Q: How can a small protein grip a surface where oily patches lie among charged side chains, a pair of histidines and an exposed strand edge? That is the problem posed by the glucose-specific IIA component of the PTS system.

The target sequence is: MFNFLKKKKEVSIVAPMTGEIIEIGKVPDKVFAEKMVGDGLAIKPTDGVVVAPCNGKVIQVFPTKHAMGLLTLEGLEILIHIGLDTVSLKGNGFKIFVEPGDNVKKGDRLLKVDLDYVSENAKSTITPIIITNIDAVNRLLVRNGTVEKGKDVIMSIELK

The starting minibinder, our first working design, is: MERFRENKITRKMLRRIKKFEEIAERLFEENEDLLREVYGDTFDRIMRDPSARRIFLKIFLTDRFQVHDELRKEVEEELEEDLLEEEEE

The two are predicted to dock like this:
């Protein structure tokens, strides 16, 4: 009845990589740009270290290590897809430091990618960061500009 | 501030996402034996966890799009046909 008494769940997501924010609609991959997997943004990275954007659990690491999923304590599902067409690299250029089931804190190192290798052998280093269970989200705020991994908030999410 | 803006969550976007998931599930079922071989012992854990399964299926379809032009075109046509059918109702 009195929804003003309901405590809203809010999640802040920090940059998992240092670089420049790319609007999701400008990602050169139709699946991401048209939000077929969810909503968010991307980063064009300047450094290959990938850190946890939130407190939560690692729930998926793809065998080729180019993509991973995190679940926040609040139930938000976050996909980090490192580069574009990077499944074709078959794990080359990626070093993983975590496994499914691991608990992580904001800023913990997850993975290191060789950005030169990716840019030479795949379509792009542009890295989508997507909320995949967007139907659980009431409001999504995204930023622009240059960001530093583990420090700058890039998304603010209000859950239903 | 000027650095943050709201991304609107629309009914059309949610329908598109749901249809993409349905297509991913169908294509996964058609390839399950191969995927079980690739994932080995962790397959059942991934499929049992709803969030892990959701992310897995979305990336599975996304990655096949990146390497299979004919599949991508067929799936894109199916997504467009689904949206048109809903508009006609």
């Amino acid at each position: 009845m009195f929804n003003f008494l309901k405590k809203k769940k809010e999640v802040s997501i920090v940059a998992p990589m240092t670089g420049e924010i790319i609007e999701i609609g400008k990602v050169p991959d139709k699946v991401f740009a048209e939000k077929m997997v969810g909503d968010g943004l991307a980063i064009k990275p300047t450094d290959g270290v990938v850190v946890a954007p939130c407190n939560g659990k690692v729930i998926q690491v793809f065998p080729t290590k180019h993509a991973m999923g995190l679940l926040t304590l609040e139930g938000l599902e976050i996909l980090i897809h490192i580069g574009l067409d990077t499944v074709s690299l078959k794990g080359n250029g990626f070093k993983i430091f975590v496994e499914p089931g691991d608990n992580v804190k904001k800023g913990d190192r997850l993975l290191k990618v060789d950005l030169d290798y990716v840019s030479e052998n795949a379509k792009s280093t542009i890295t989508p960061i997507i909320i995949t269970n967007i139907d659980a989200v009431n409001r999504l705020l995204v930023r622009n500009g240059t960001v530093e991994k583990g420090k700058d908030v890039i998304m603010s999410i209000e859950l239903k | 501030m000027e650095r943050f803006r709201e991304n609107k969550i629309t009914r059309k976007m949610l329908r598109r996402i749901k249809k993409f998931e349905e297509i991913a599930e169908r294509l996964f079922e058609e390839n399950e034996d191969l995927l079980r071989e690739v994932y080995g012992d962790t397959f059942d854990r991934i499929m049992r966890d709803p969030s892990a399964r959701r992310i897995f299926l979305k990336i599975f379809l996304t990655d096949r799009f990146q390497v299979h032009d004919e599949l991508r075109k067929e799936v894109e046509e199916e997504l467009e046909e689904d949206l048109l059918e809903e508009e006609e109702e």

A: It has to cover the oily patches while giving partners to any polar groups it buries. All structures and binding outcomes here are computed predictions, not measurements.

Q: What does N7S/R54I/K58Y do to the binder?

A: It is predicted to impair binding. I54 gives up the salt bridge to target E77, Y58 loses the hydrogen bonds to the backbone of target V37 and T132, and S7 no longer reaches target V142. Any of these could contribute.

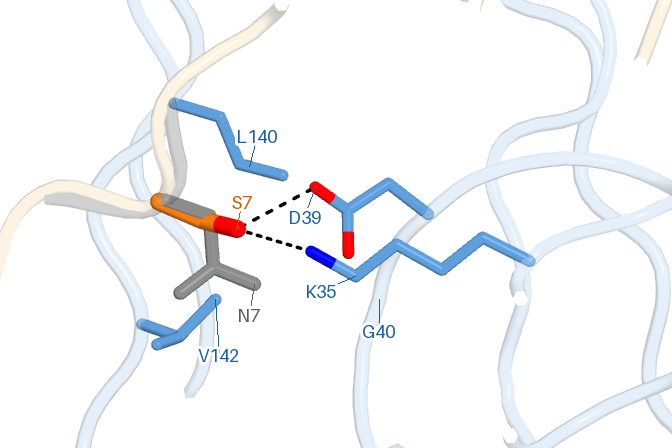
N7S with target K35, D39, L140 and V142, showing the old side chain in gray, the new one in orange and target residues in blue. In every panel, a dashed line is a polar contact in that particular model; the text counts only contacts that most of the models share.

Q: And M13L, in the first helix?

A: The ranking hardly moves, so methionine stays. Leucine still meets target K35 but leaves target I134, which binder I17 picks up, perhaps in compensation.

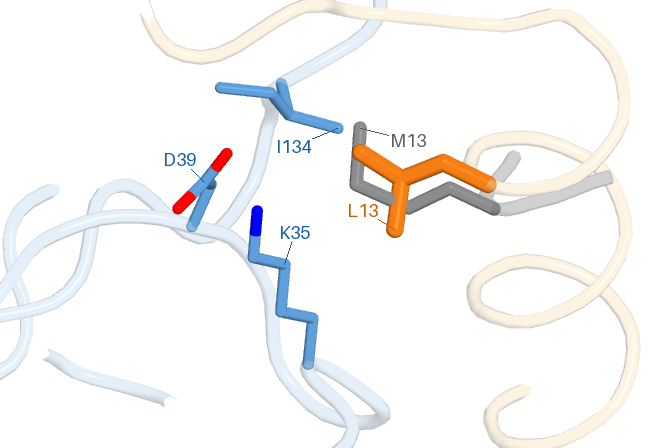
M13L with target K35, D39 and I134.

Q: How does R3K/F4W/Q66E fare?

A: It ranks higher and becomes the working design. Tryptophan covers the same target patch as phenylalanine and extends to M155, while K3 avoids the old arginine's close approach to positive target R143. Either might offset E66, which loses two hydrogen bonds and sits near acidic target D29.

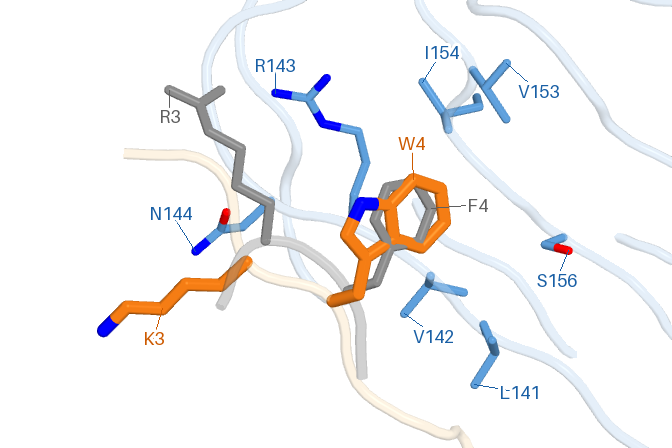
F4W/R3K with target L141, R143, N144, V153 and I154.

Q: What about F20D/S51P?

A: This variant ranks lower. F20 lies against target V31, M36 and V37, an oily patch ill suited to aspartate, which only grazes M36. Proline adds contact with target L71 but forfeits serine's hydrogen bond to target E77.

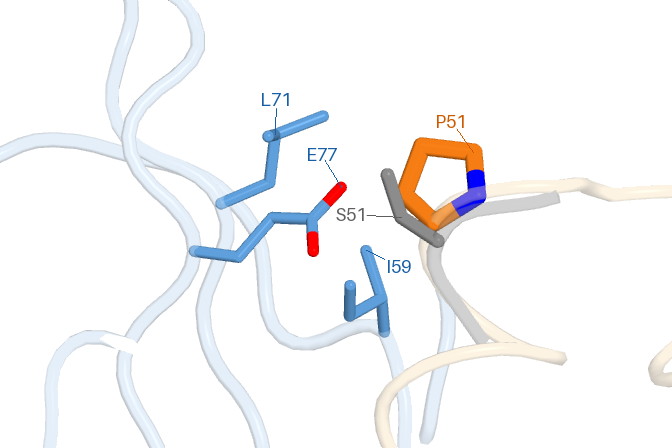
S51P with target I59, L71 and E77.

Q: And I55M/K58L, in the third helix?

A: The pair is predicted to improve binding and is carried forward. Where I55 touches target I59, flexible methionine reaches target Q60, G69, E77, L79 and T132. Leucine rests on target V37 and T132 without lysine's hydrogen bonds, and binder R54 takes over the one to T132. Fuller nonpolar packing is a plausible reason.

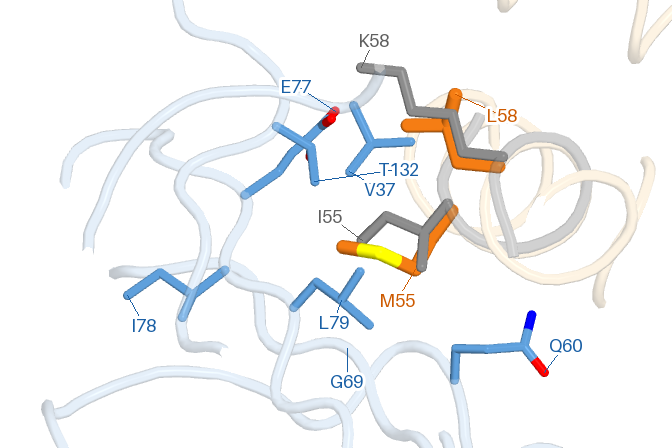
I55M/K58L with target V37, Q60, G69, E77, L79 and T132.

Q: What comes of E6H/I9T/L79F?

A: It ranks below the working design. Histidine loses the salt bridge to target R139, and threonine keeps target I134 but lets go of V137. Phenylalanine meets target M36 as leucine does. Binder R16 also loses its salt bridge to target E34, so no single cause stands out.

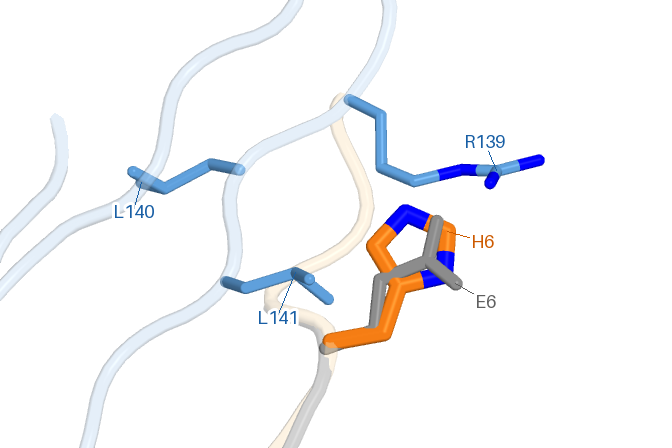
E6H with target R139, L140 and L141.

Q: What about E6Q alone?

A: Predicted binding is essentially unchanged, and glutamate stays. Glutamine lies against target R139 and L141 without the salt bridge, suggesting that this charge pair matters little.

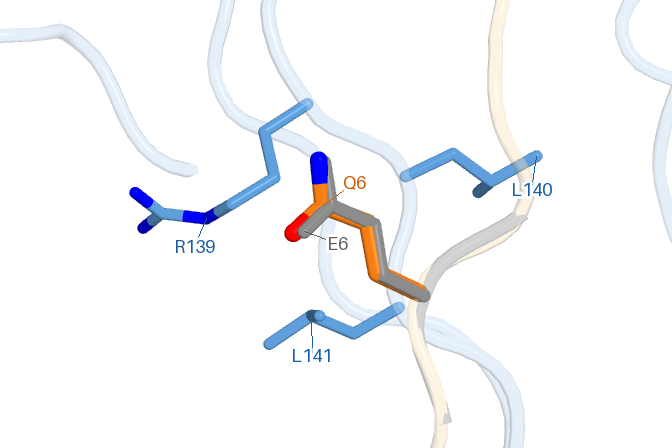
E6Q with target R139, L140 and L141.

Q: And K3E/L58E?

A: That ranks far lower. E3 preserves the backbone hydrogen bonds to target N144, but E58 scarcely reaches target V37 and T132. A carboxylate in place of a packed leucine is the likelier cause, though neither substitution is isolated.

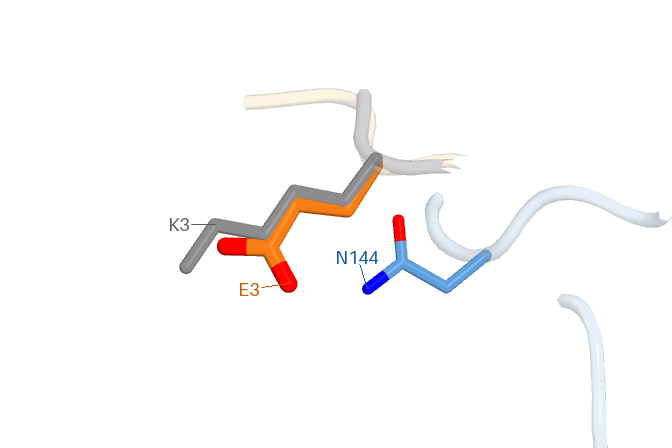
K3E with target N144.

Q: What does I17V do?

A: It ranks about level and is not adopted. The shorter side chain exchanges target M36 and G38 for I134, apparently an even trade.

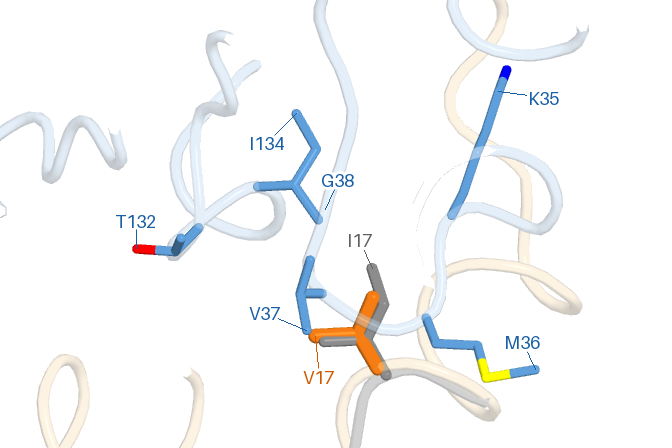
I17V with target M36, G38 and I134.

Q: How about R5L/R54V?

A: These substitutions are predicted to impair binding. L5 keeps its backbone pairing with target V142 but loses the salt bridge to target E23. V54 loses both target E77 and the hydrogen bond to target T132. Short nonpolar side chains cannot replace these arginine contacts.

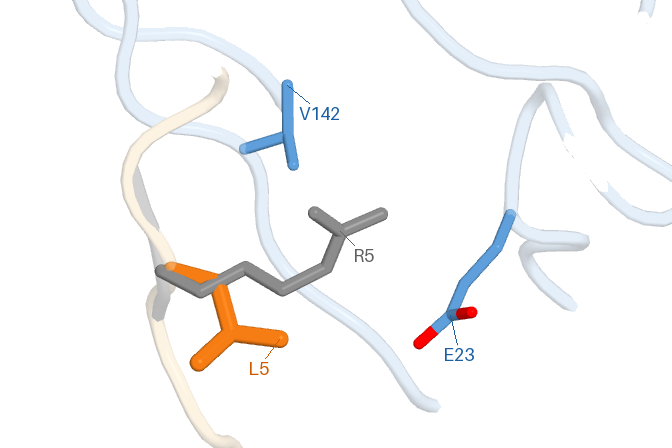
R5L with target E23 and V142.

Q: And I17V/F65G/L79G?

A: The variant ranks lower. The glycines remove binder F65's contact with target V31 and binder L79's with target M36, while V17 only skims the surface. Since I17V alone is neutral, the cost probably comes from the glycines or the combination.

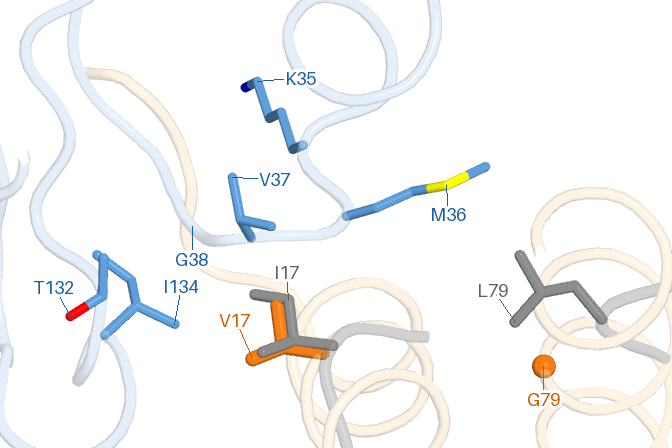
I17V/L79G with target K35, M36, V37 and I134.

Q: What happens with S51R?

A: It is predicted to improve binding and joins the working design. Serine's hydrogen bond to target E77 becomes a salt bridge, and arginine's long chain lies on target I59 and L71. It seems to suit an acid flanked by nonpolar residues.

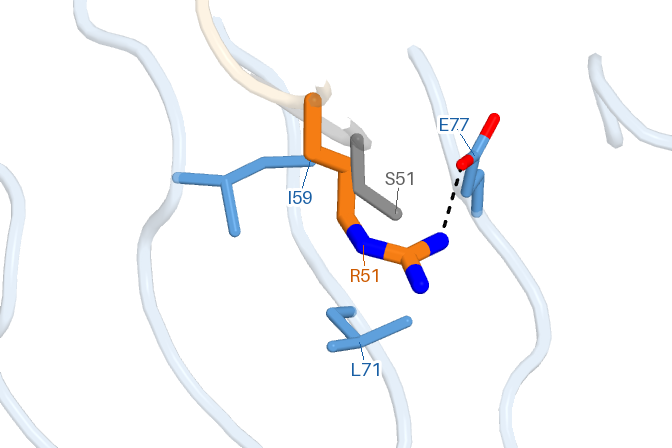
S51R with target I59, L71 and E77.

Q: Where does R5V/D63N rank?

A: Far lower. Binder D63 hydrogen-bonds to target H66 and H81 and to the backbone of target D85, T86 and V87. Asparagine retains only a contact with V87, suggesting that the site favors a carboxylate. Valine also loses the salt bridge to target E23, so the cost may be shared.

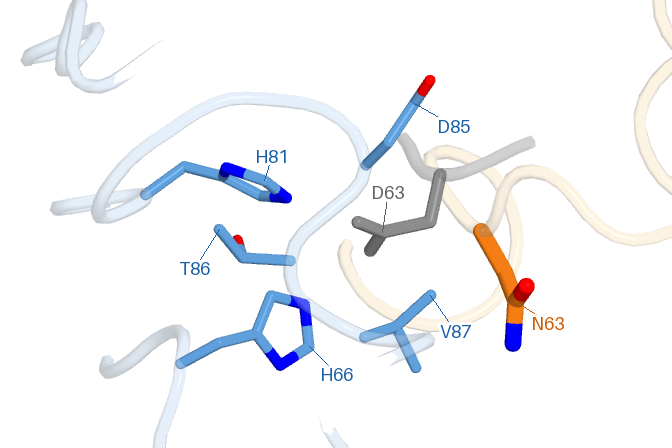
D63N with target H66, H81, D85, T86 and V87.

Q: And T10S?

A: It is predicted to impair binding. Neither side chain has a lasting contact with the target, so direct contacts do not explain this. Packing shifts elsewhere, with binder R51 leaving target I59, and the effect may be indirect.

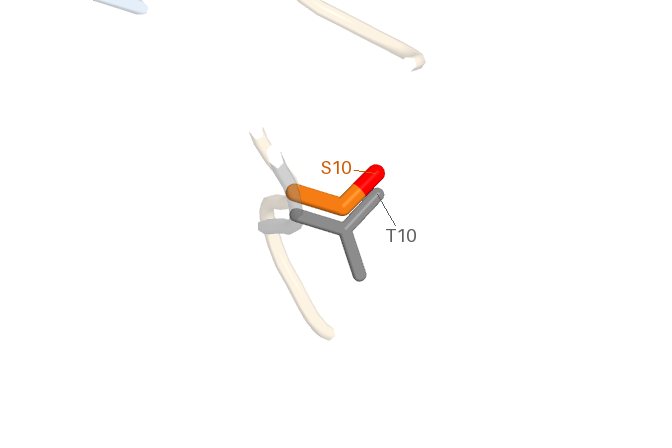
T10S, with no target residue near enough to be drawn.

Q: What about T62I/F65Y/L79K?

A: This combination ranks lower. Isoleucine lacks the hydroxyl that bonds to target H81. Y65 moves from target V87, S88 and K90 to V31 and M36. Binder K79 leaves target M36, gaining a salt bridge to target E34 but approaching positive K30. The effects cannot be separated.

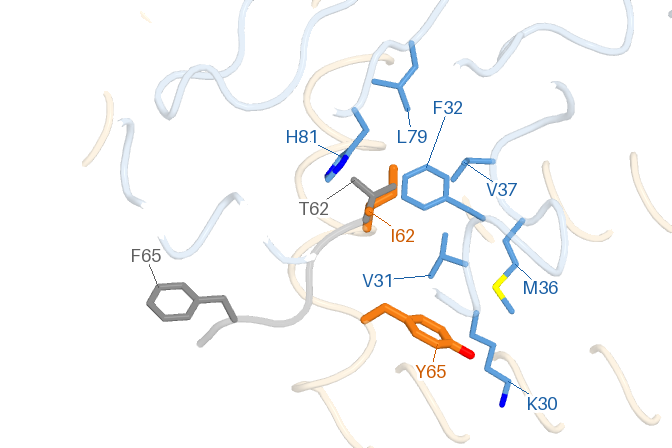
T62I/F65Y with target V31, F32, M36, V37 and H81.

Q: How does W4F/F20Y compare?

A: It ranks lower, for reasons the direct contacts leave unclear: both new rings touch the same target residues as the old ones. The smaller ring at 4 may bury less surface, or tyrosine's hydroxyl may sit poorly by target V31, M36 and V37.

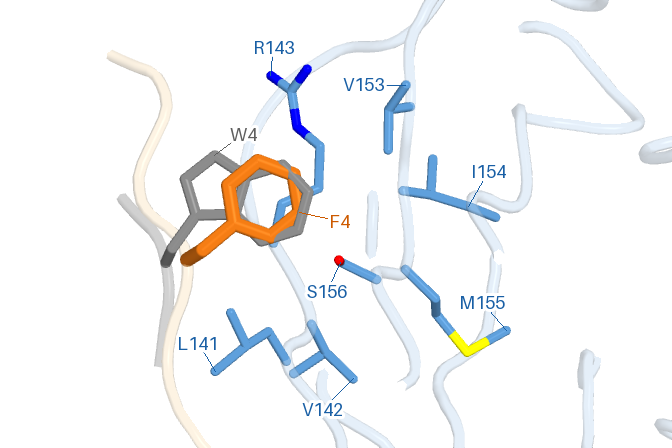
W4F with target L141, R143, V153, I154 and M155.

Q: And D63P?

A: It is predicted to impair binding severely. Proline merely brushes target V87, and the hydrogen bonds to both target histidines and the neighboring backbone vanish. This single substitution points to position 63, although proline may also distort the loop.

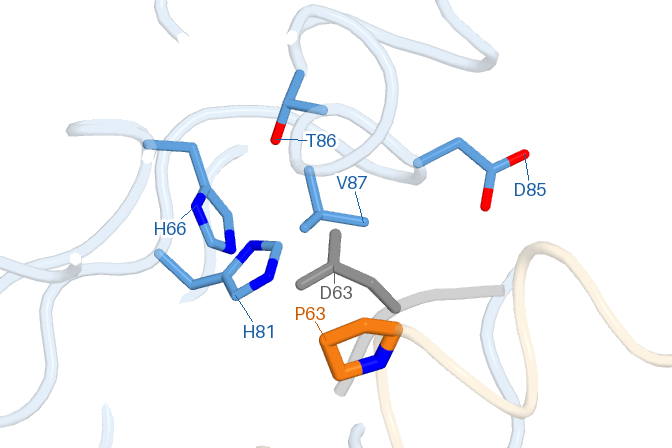
D63P with target H66, H81, D85, T86 and V87.

Q: Which design is best overall?

A: The one carrying R3K/F4W/S51R/I55M/K58L/Q66E, which ranks far higher than the start and has a confidently predicted interface.

Its sequence is: MEKWRENKITRKMLRRIKKFEEIAERLFEENEDLLREVYGDTFDRIMRDPRARRMFLLIFLTDRFEVHDELRKEVEEELEEDLLEEEEE

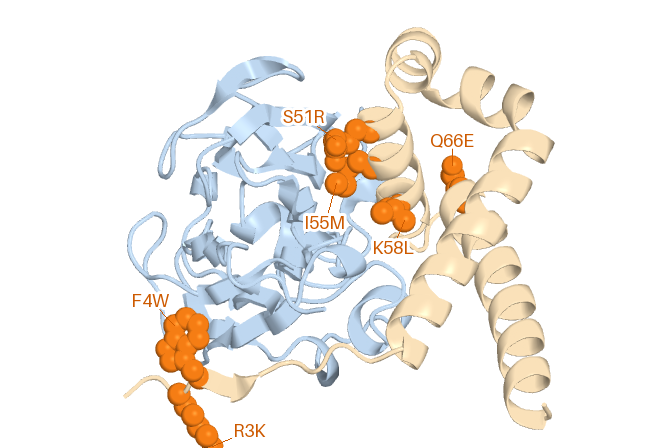
The final complex, with the target in pale blue, the binder in pale orange and side chains that differ from the start as orange spheres.

Q: So what does this target want from a binder?

A: The predictions favor aspartate at binder position 63, facing target H66, H81 and the backbone from D85 to V87, with a threonine at 62 alongside. In the binder's third helix they favor nonpolar side chains at 55 and 58, here methionine and leucine, and arginines at 51 and 54 that reach target E77.

Along the target's strand edge, they favor backbone pairing from binder positions 3, 5 and 7, a large aromatic at 4 and an arginine at 5 for target E23. Phenylalanine at binder 20 and leucine at binder 79 cover the oily patch around target M36. Many of these preferences come from grouped substitutions, so they are less certain than those at 51 and 63.

Binder positions 6, 13 and 17 tolerate the conservative single substitutions seen here, whereas 10 does not. The changes to avoid, by these predictions, are replacing the carboxylate at 63, putting acids on the nonpolar patches facing 20 and 58, swapping salt-bridging arginines for short nonpolar residues, and stripping contact residues down to glycine.